The target was a STAS domain-containing protein from Halothiobacillus.

Target sequence: MDEQSMSESITLVTEPGKIMLRGALVRSQIERLASFDLPELDGQVPGTRMEVALGQVRAIDTAGLAFLLCWQSQAAARSVSVRYTHPPKALQPMMTVYGLKDLLAVDGL

Starting nanobody, numbered sequentially along the chain: QWQLVESGGGLVQAGGSLRLSCTASGFTISNYNMGWYRQTAGNEREWVAFIYSSGSTFYADSVKGRFTISRDNAKNTVYLQMNSLKPEDTAVYYCAARNGYIPDAEFYWGQGTPVTVSS

Computed backbone of the complex, before any changes:
Amino acid sequence: MDEQSMSESITLVTEPGKIMLRGALVRSQIERLASFDLPELDGQVPGTRMEVALGQVRAIDTAGLAFLLCWQSQAAARSVSVRYTHPPKALQPMMTVYGLKDLLAVDGL
Amino acid sequence: QWQLVESGGGLVQAGGSLRLSCTASGFTISNYNMGWYRQTAGNEREWVAFIYSSGSTFYADSVKGRFTISRDNAKNTVYLQMNSLKPEDTAVYYCAARNGYIPDAEFYWGQGTPVTVSS
């Protein structure tokens, strides 16, 4: 297996109320996902919050932003809140350029 | 303006039944997820039951099989049918509404209706 391809692949680790994302949240990797569903959502009590940690996300593009917005929308439909933590450095200027500060719930922004 | 008004609470013997109602004014509930929460003195509010705008339902384990939530969008009302009541069900019951299309939407709460189940 290609070591660079493996390090860019989107993977996640789940635990109750928390998801840790890893890899490159970019178009080429997102297109390879079998599912765009937010995992663990069915078991969340309405009115509670899920944390999605981005500290191991190495890259993000506009497809990555759309992916995060999609997960947030899925949570809204189940009355669950999502909060993105430890954003990659690239996310802050992208949110500024696209005016997403009020649309995507990111800690520290 | 926006209001949720609960009714149907009261005093009932263990094993009895009550039906709670919650009527919304100032908005229509069709796009809202609706639910019931309950609170005893000194404790945090506990989720009881939820009904999504789709009509799907979700219940806390402690009430499954005894409580039934339903909605009537034409009457702008949600109901909680509570059967086989136990003293442990004694609480103030709150109606809640949350828009299902707005990320991180706030809950709207009713004022609460007290329910007392005596042994």
């Amino acid at each position: 297996m290609d070591e660079q391809s493996m390090s860019e692949s989107i993977t996640l680790v789940t635990e109750p109320g928390k998801i840790m994302l890893r890899g490159a949240l970019v178009r080429s990797q997102i297109e390879r996902l079998a599912s765009f569903d937010l995992p663990e959502l069915d078991g969340q009590v309405p009115g509670t919050r899920m944390e999605v940690a981005l500290g191991q996300v190495r890259a993000i593009d506009t497809a990555g932003l759309a992916f995060l917005l999609c997960w947030q929308s899925q949570a809204a439909a189940r009355s669950v809140s999502v909060r993105y933590t430890h954003p990659p450095k690239a996310l802050q200027p992208m949110m500024t350029v696209y005016g997403l500060k009020d649309l995507l719930a990111v800690d520290g922004l | 303006q926006w209001q949720l008004v609960e009714s149907g609470g009261g005093l009932v013997q263990a094993g009895g039944s009550l039906r709670l109602s919650c009527t919304a004014s100032g908005f229509t509930i069709s796009n809202y997820n609706m639910g019931w929460y309950r609170q005893t003195a000194g404790n945090e509010r506990e989720w009881v039951a939820f009904i999504y705008s789709s009509g799907s339902t979700f219940y806390a384990d402690s009430v499954k099989g005894r409580f039934t939530i339903s909605r009537d969008n034409a009457k702008n009302t949600v109901y909680l049918q509570m059967n086989s009541l136990k003293p442990e069900d004694t609480a103030v019951y709150y109606c809640a509404a949350r828009n299902g299309y707005i990320p991180d939407a706030e809950f709207y709460w009713g004022q609460g209706t007290p329910v007392t189940v005596s042994s």

All structures and binding changes were computed, and none was confirmed by measurement.

Step 1, F50R+P103F, left the nanobody a weaker predicted binder than the start. In CDR2, F50 had rested on target P46 and S79, and in CDR3, P103 had met target Q72. The variant could not be placed reliably, so neither mutation could be singled out. The start remained the incumbent.

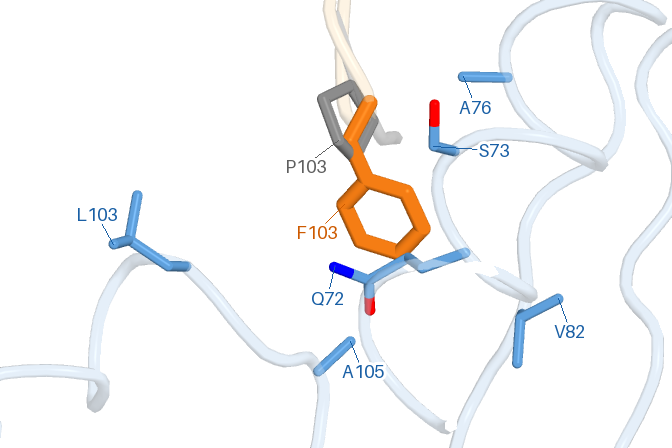
P103F laid onto the earlier pose near target Q72, A76 and L103, with the old side chain gray, the new one orange and target residues blue. Each close-up shows one of several predicted models, with close polar atoms joined by dashes; the text follows the consensus of the predictions, so the two can differ.

In step 2, Y52D+F58R was predicted to enhance affinity and became the incumbent. In CDR2, Y52 had leaned on target R78, whereas D52 only grazed A77. Binder position 58 traded contact with target P46 for hydrogen bonds to the D42 and Q44 backbone, despite the like charge of R78 nearby. Binder N33 also gained a bond to the target A76 backbone, and F50 reached R78. Arginine suits backbone carbonyls, but either mutation could have supplied the gain.

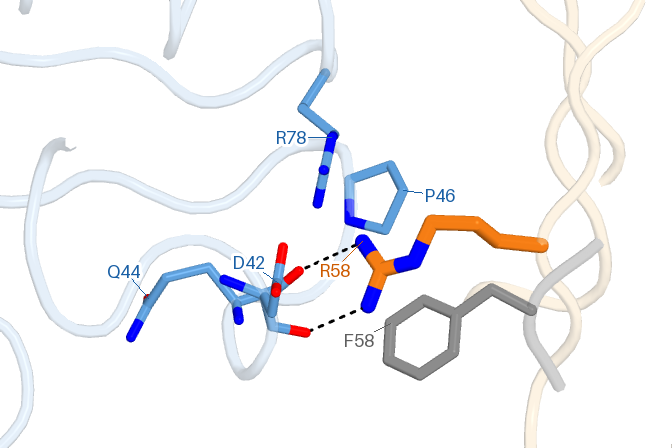
F58R beside target D42, Q44, P46 and R78.

Step 3, G100P, was computed to give a probably worse binder. G100 in CDR3 had shared a backbone hydrogen bond with target A77, while proline only brushed A76 and A77. Proline lacks an amide hydrogen and restricts the loop, which may have been costly in this background.

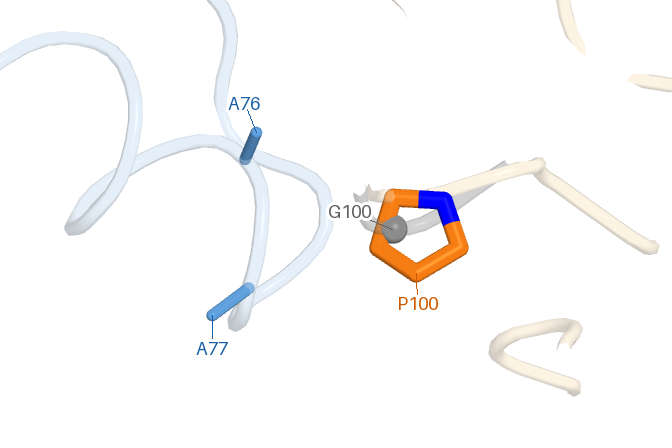
G100P beside target A76 and A77.

Carrying R58H+R98Y in step 4, the binder formed a far weaker predicted interaction than the incumbent. R58 had bonded to the backbone of target D42 and Q44, and R98 in CDR3 to target S79 and S81. Rings may have been unable to reproduce the arginines' reach, but no dependable pose emerged to show it.

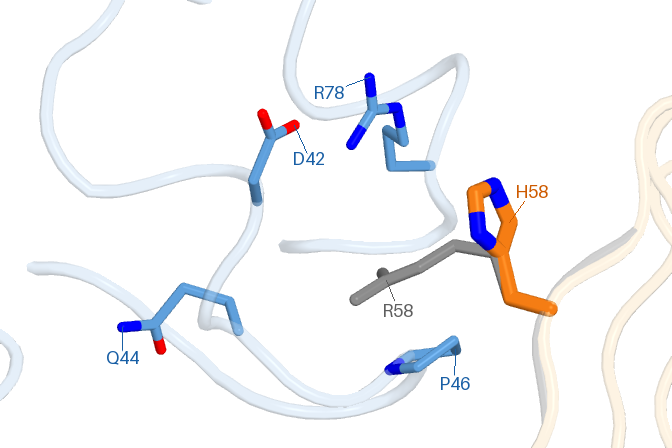
R58H laid onto the earlier pose near target D42, Q44 and R78.

Under R98L+P103R, step 5, the modelled interface became weaker. Binder L98 still touched target S79 but lost the hydrogen bonds to S79 and S81. Binder position 103 left target Q72 and L103 for contact with A105 and a bond to the K101 backbone. Bonds from binder N33, G100 and D104 to target A76, A77 and S81, respectively, also disappeared, suggesting a wider loosening of the polar network.

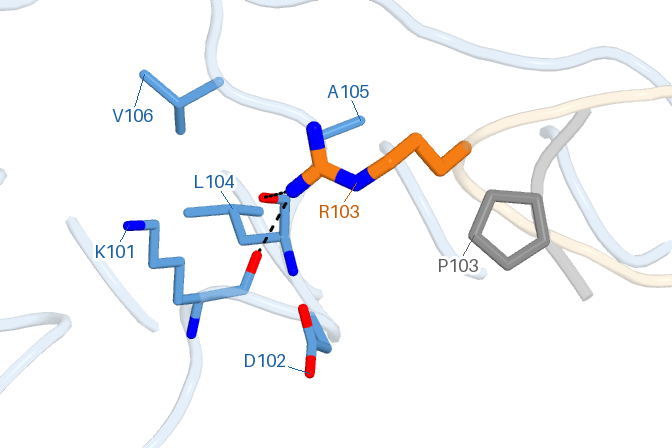
P103R near target K101, D102 and A105, with the old binder laid onto the new pose.

With Y101S+F107R in step 6, predicted binding suffered badly. In CDR3, Y101 had only skimmed target A76, and F107 had lain against G47. Glycine exposes a flat stretch of backbone that plausibly suits a ring better than a charge, but the variant had no trustworthy pose and the mutations were not separated.

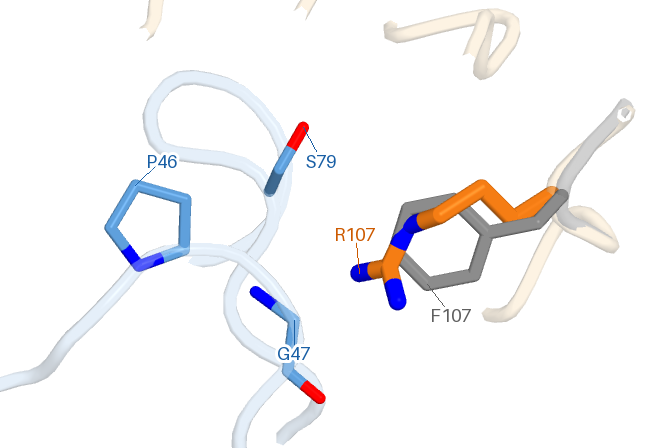
F107R laid onto the earlier pose near target P46, G47 and S79.

Step 7, D52S+G100E, left a weaker binder in the prediction. Binder S52 grazed target A77 just as aspartate had. E100 rested against target A76 and A77 but gave up glycine's backbone bond. Although binder P103 gained contact with target D102, N33 lost its bonds to A77 and S79, and R98 its packing against S79. Those losses probably outweighed the added contact.

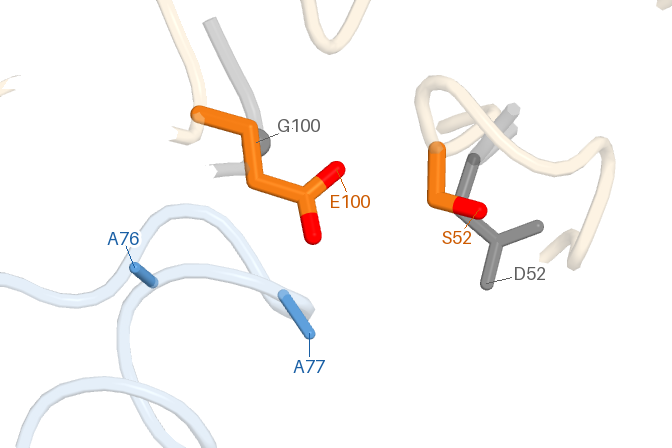
D52S+G100E beside target A76 and A77.

The step 8 variant, R98H+G100P, was predicted to be affinity-enhancing and became the incumbent. Binder H98 touched and hydrogen-bonded to target S79, without arginine's bond to S81, and P100 settled against A76 in place of the backbone bond to A77. Binder P103 lost target Q72, and D104 its bond to S81. Since G100P alone had hurt the same incumbent, histidine made the difference alongside proline, perhaps by letting the stiffer loop seat itself.

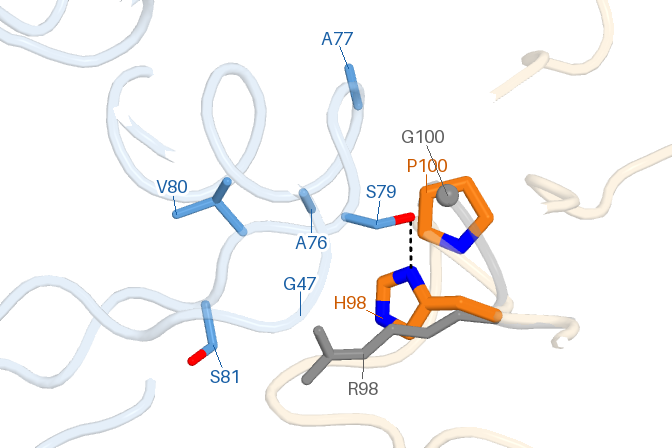
R98H+G100P beside target A76, A77, S79 and S81.

Step 9, R58L+D104G, was computed to be probably neutral and was not kept. Binder L58 replaced a bond to the target Q44 backbone with packing against R78, and removed the like-charge pairing there. G104 in CDR3 lost the salt bridge that D104 by then made with target R83, and held no lasting contact. Either the effects cancelled or both were small.

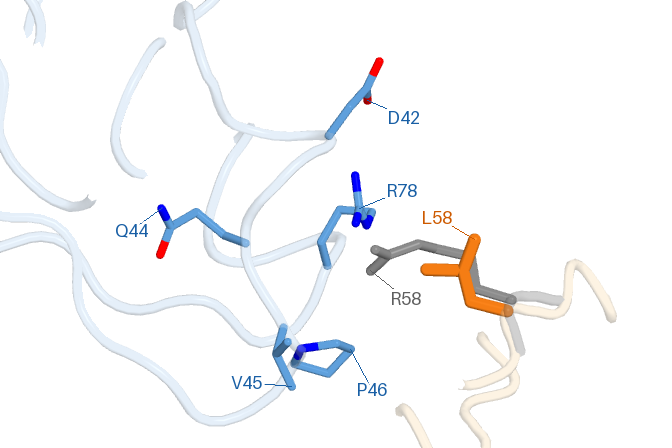
R58L beside target Q44, P46 and R78.

Carrying N33W+D52W in step 10, the binder was expected to hold the target far more weakly than the incumbent did. N33 in CDR1 had hydrogen-bonded to target S79 and the A77 backbone, while D52 had no stable partner. No convincing pose was found, possibly because the bulky indoles crowded a site fitted to small polar groups.

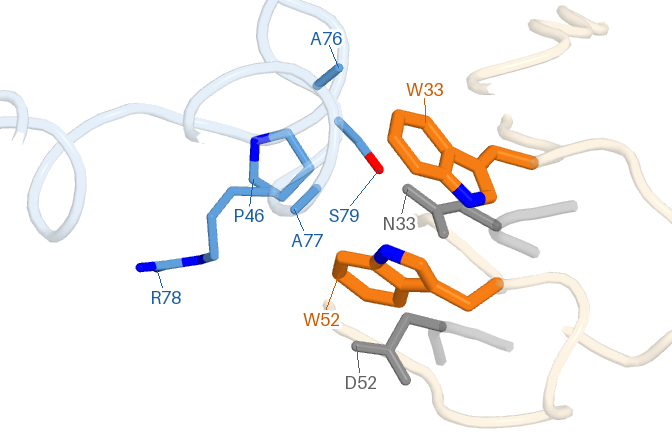
N33W+D52W near target A77, R78 and S79.

Under N33D, step 11, the predicted interface became far weaker, and the binder could not be positioned with confidence. Aspartate is about the size of asparagine but is charged and cannot donate a side-chain hydrogen bond. That suggested the amide's donation to the target A77 backbone, alongside its bond to S79, was central.

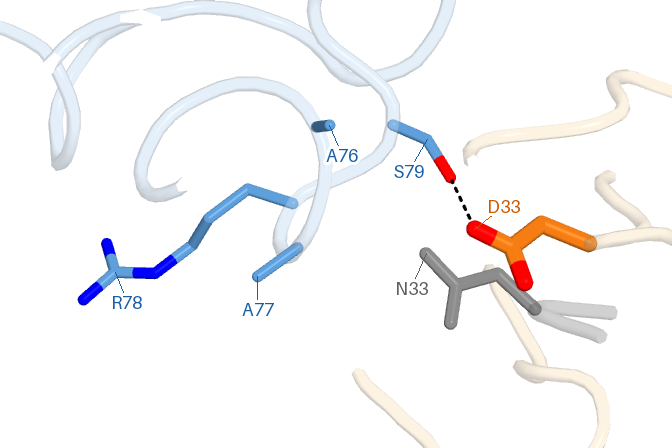
N33D near target A76, A77 and S79.

As for H98N+F107H in step 12, computed binding suffered heavily. Binder H98 had bonded to target S79, and F107 had covered G47 and S79. Smaller, more polar replacements may have left this loop poorly covered, though without a reliable pose or single mutations the cause stayed open.

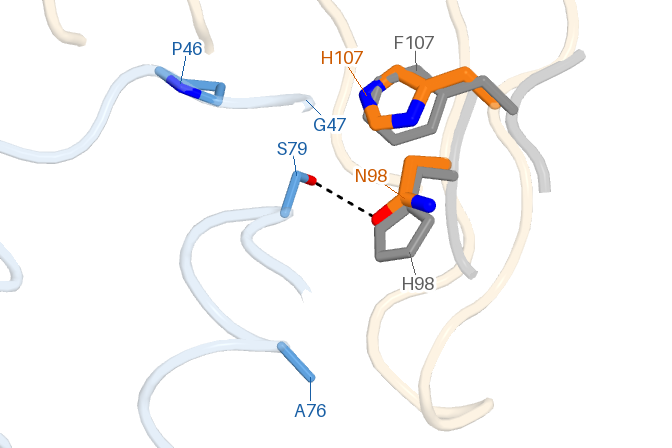
H98N+F107H near target G47, A76 and S79.

Step 13, D104H, left an about equally good predicted binder, and the incumbent stayed. The binder exchanged its salt bridge to target R83 for contact with A105. As in step 9, the salt bridge appeared replaceable.

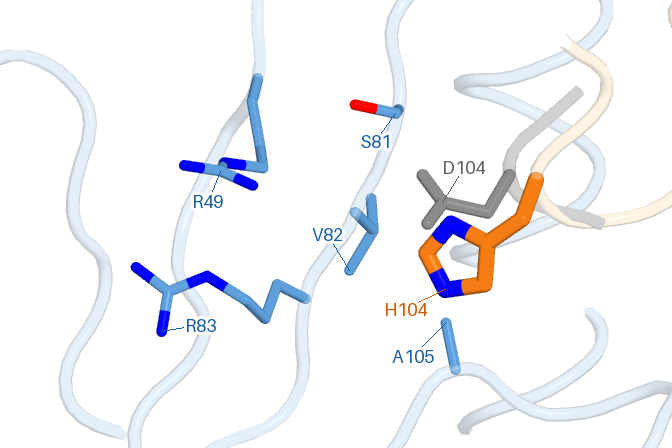
D104H beside target S81, R83 and A105.

In step 14, P100V was predicted to lower affinity. Both proline and valine lay against target A76, so the contacts did not explain the loss. Proline's ring may have helped to hold the shape of CDR3 once H98 was present.

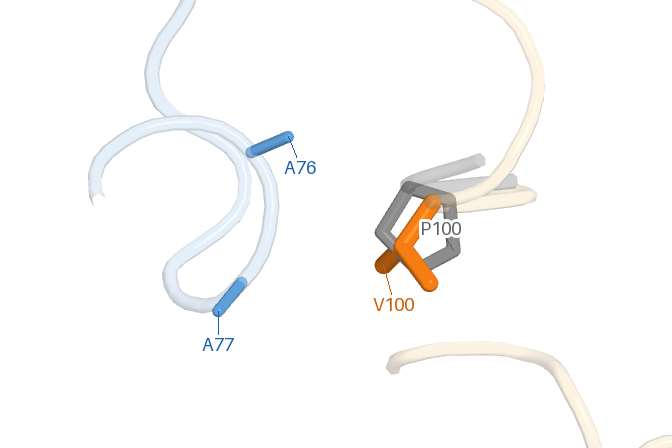
P100V beside target A76 and A77.

Step 15, F50Y+P103L, was modelled as probably a far worse binder. Binder Y50 kept contact with target P46 and R78 and added a bond to the A77 backbone. Leucine at binder position 103 spread over target D102 through A105, where proline had met only L103. The added contacts did not account for the drop, and neither mutation was tried alone.

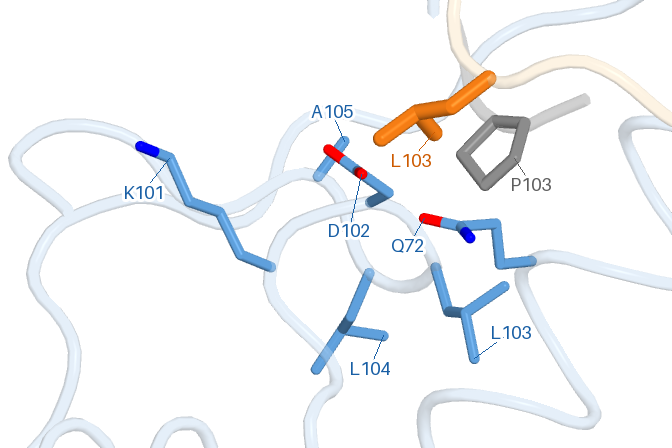
P103L beside target D102, L103, L104 and A105.

Carrying D104L in step 16, the binder formed a stronger predicted interaction than the incumbent and replaced it. The new leucine gave up the salt bridge to target R83 and lay across target D102, L103, L104 and A105, while binder H98 gained contact with A76. This largely nonpolar loop probably rewarded an aliphatic side chain that covered it, where histidine had reached only A105.

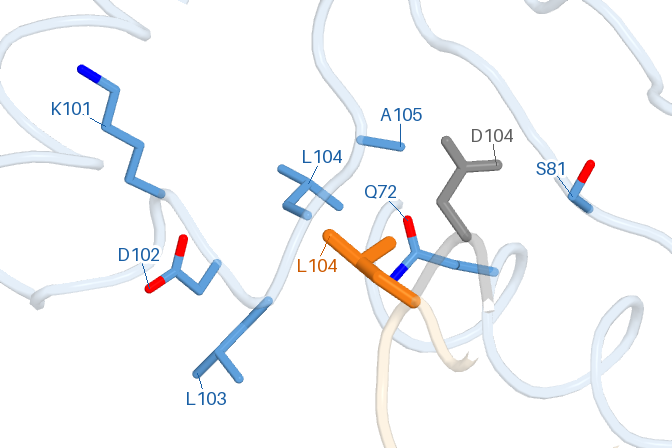
D104L beside target D102, L103, L104 and A105.

Under N33V, step 17, the modelled interface became far weaker, with no dependable pose. Valine's branched, nonpolar side chain could not supply asparagine's hydrogen bonds to target A77 and S79. Together with N33D, this implied that the site needed the amide itself, and that similar size was insufficient.

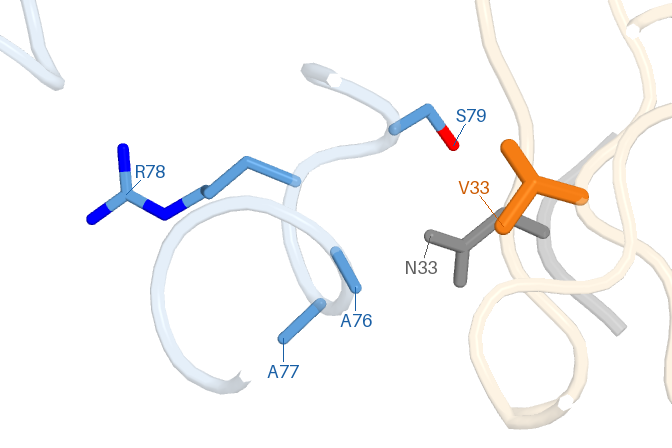
N33V near target A77, R78 and S79.

The best design came from step 16 and carried Y52D+F58R+R98H+G100P+D104L. It was predicted to bind far better than the start, with a confidently modelled interface.

Final sequence: QWQLVESGGGLVQAGGSLRLSCTASGFTISNYNMGWYRQTAGNEREWVAFIDSSGSTRYADSVKGRFTISRDNAKNTVYLQMNSLKPEDTAVYYCAAHNPYIPLAEFYWGQGTPVTVSS

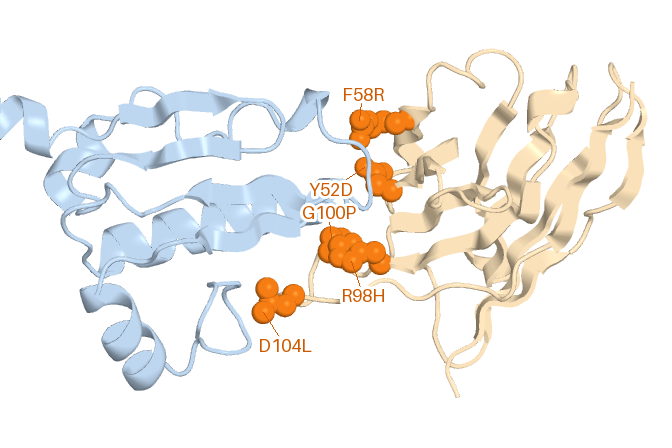
The whole final complex, with the target pale blue, the binder pale orange and side chains that differ from the start as orange spheres.

The predictions favored a binder that gripped target A76 through S79 with compact, well-matched side chains. The clearest requirement was asparagine at binder position 33, bonding to target A77 and S79. Histidine at 98 and proline at 100 were favored as a pair, since proline hurt alongside R98 and valine did not replace it alongside H98. Leucine was preferred at binder position 104, covering the target loop from D102 to A105 next to binder P103.

Around target V45 through G47, the best design kept aromatic residues. Binder F50 and F107 were only ever changed in pairs with other mutations, always unfavorably, as was P103. Framework Y37, bonded to the target P46 backbone, and W47, against V45 and P46, were never varied. Binder D52 and R58 were favored together, though arginine did not appear indispensable.

The predictions argued against charge, branching or bulk at binder position 33 and, less certainly, against polar replacements at 107 or larger residues at 103. They also discouraged judging a mutation by added contacts or salt bridges alone.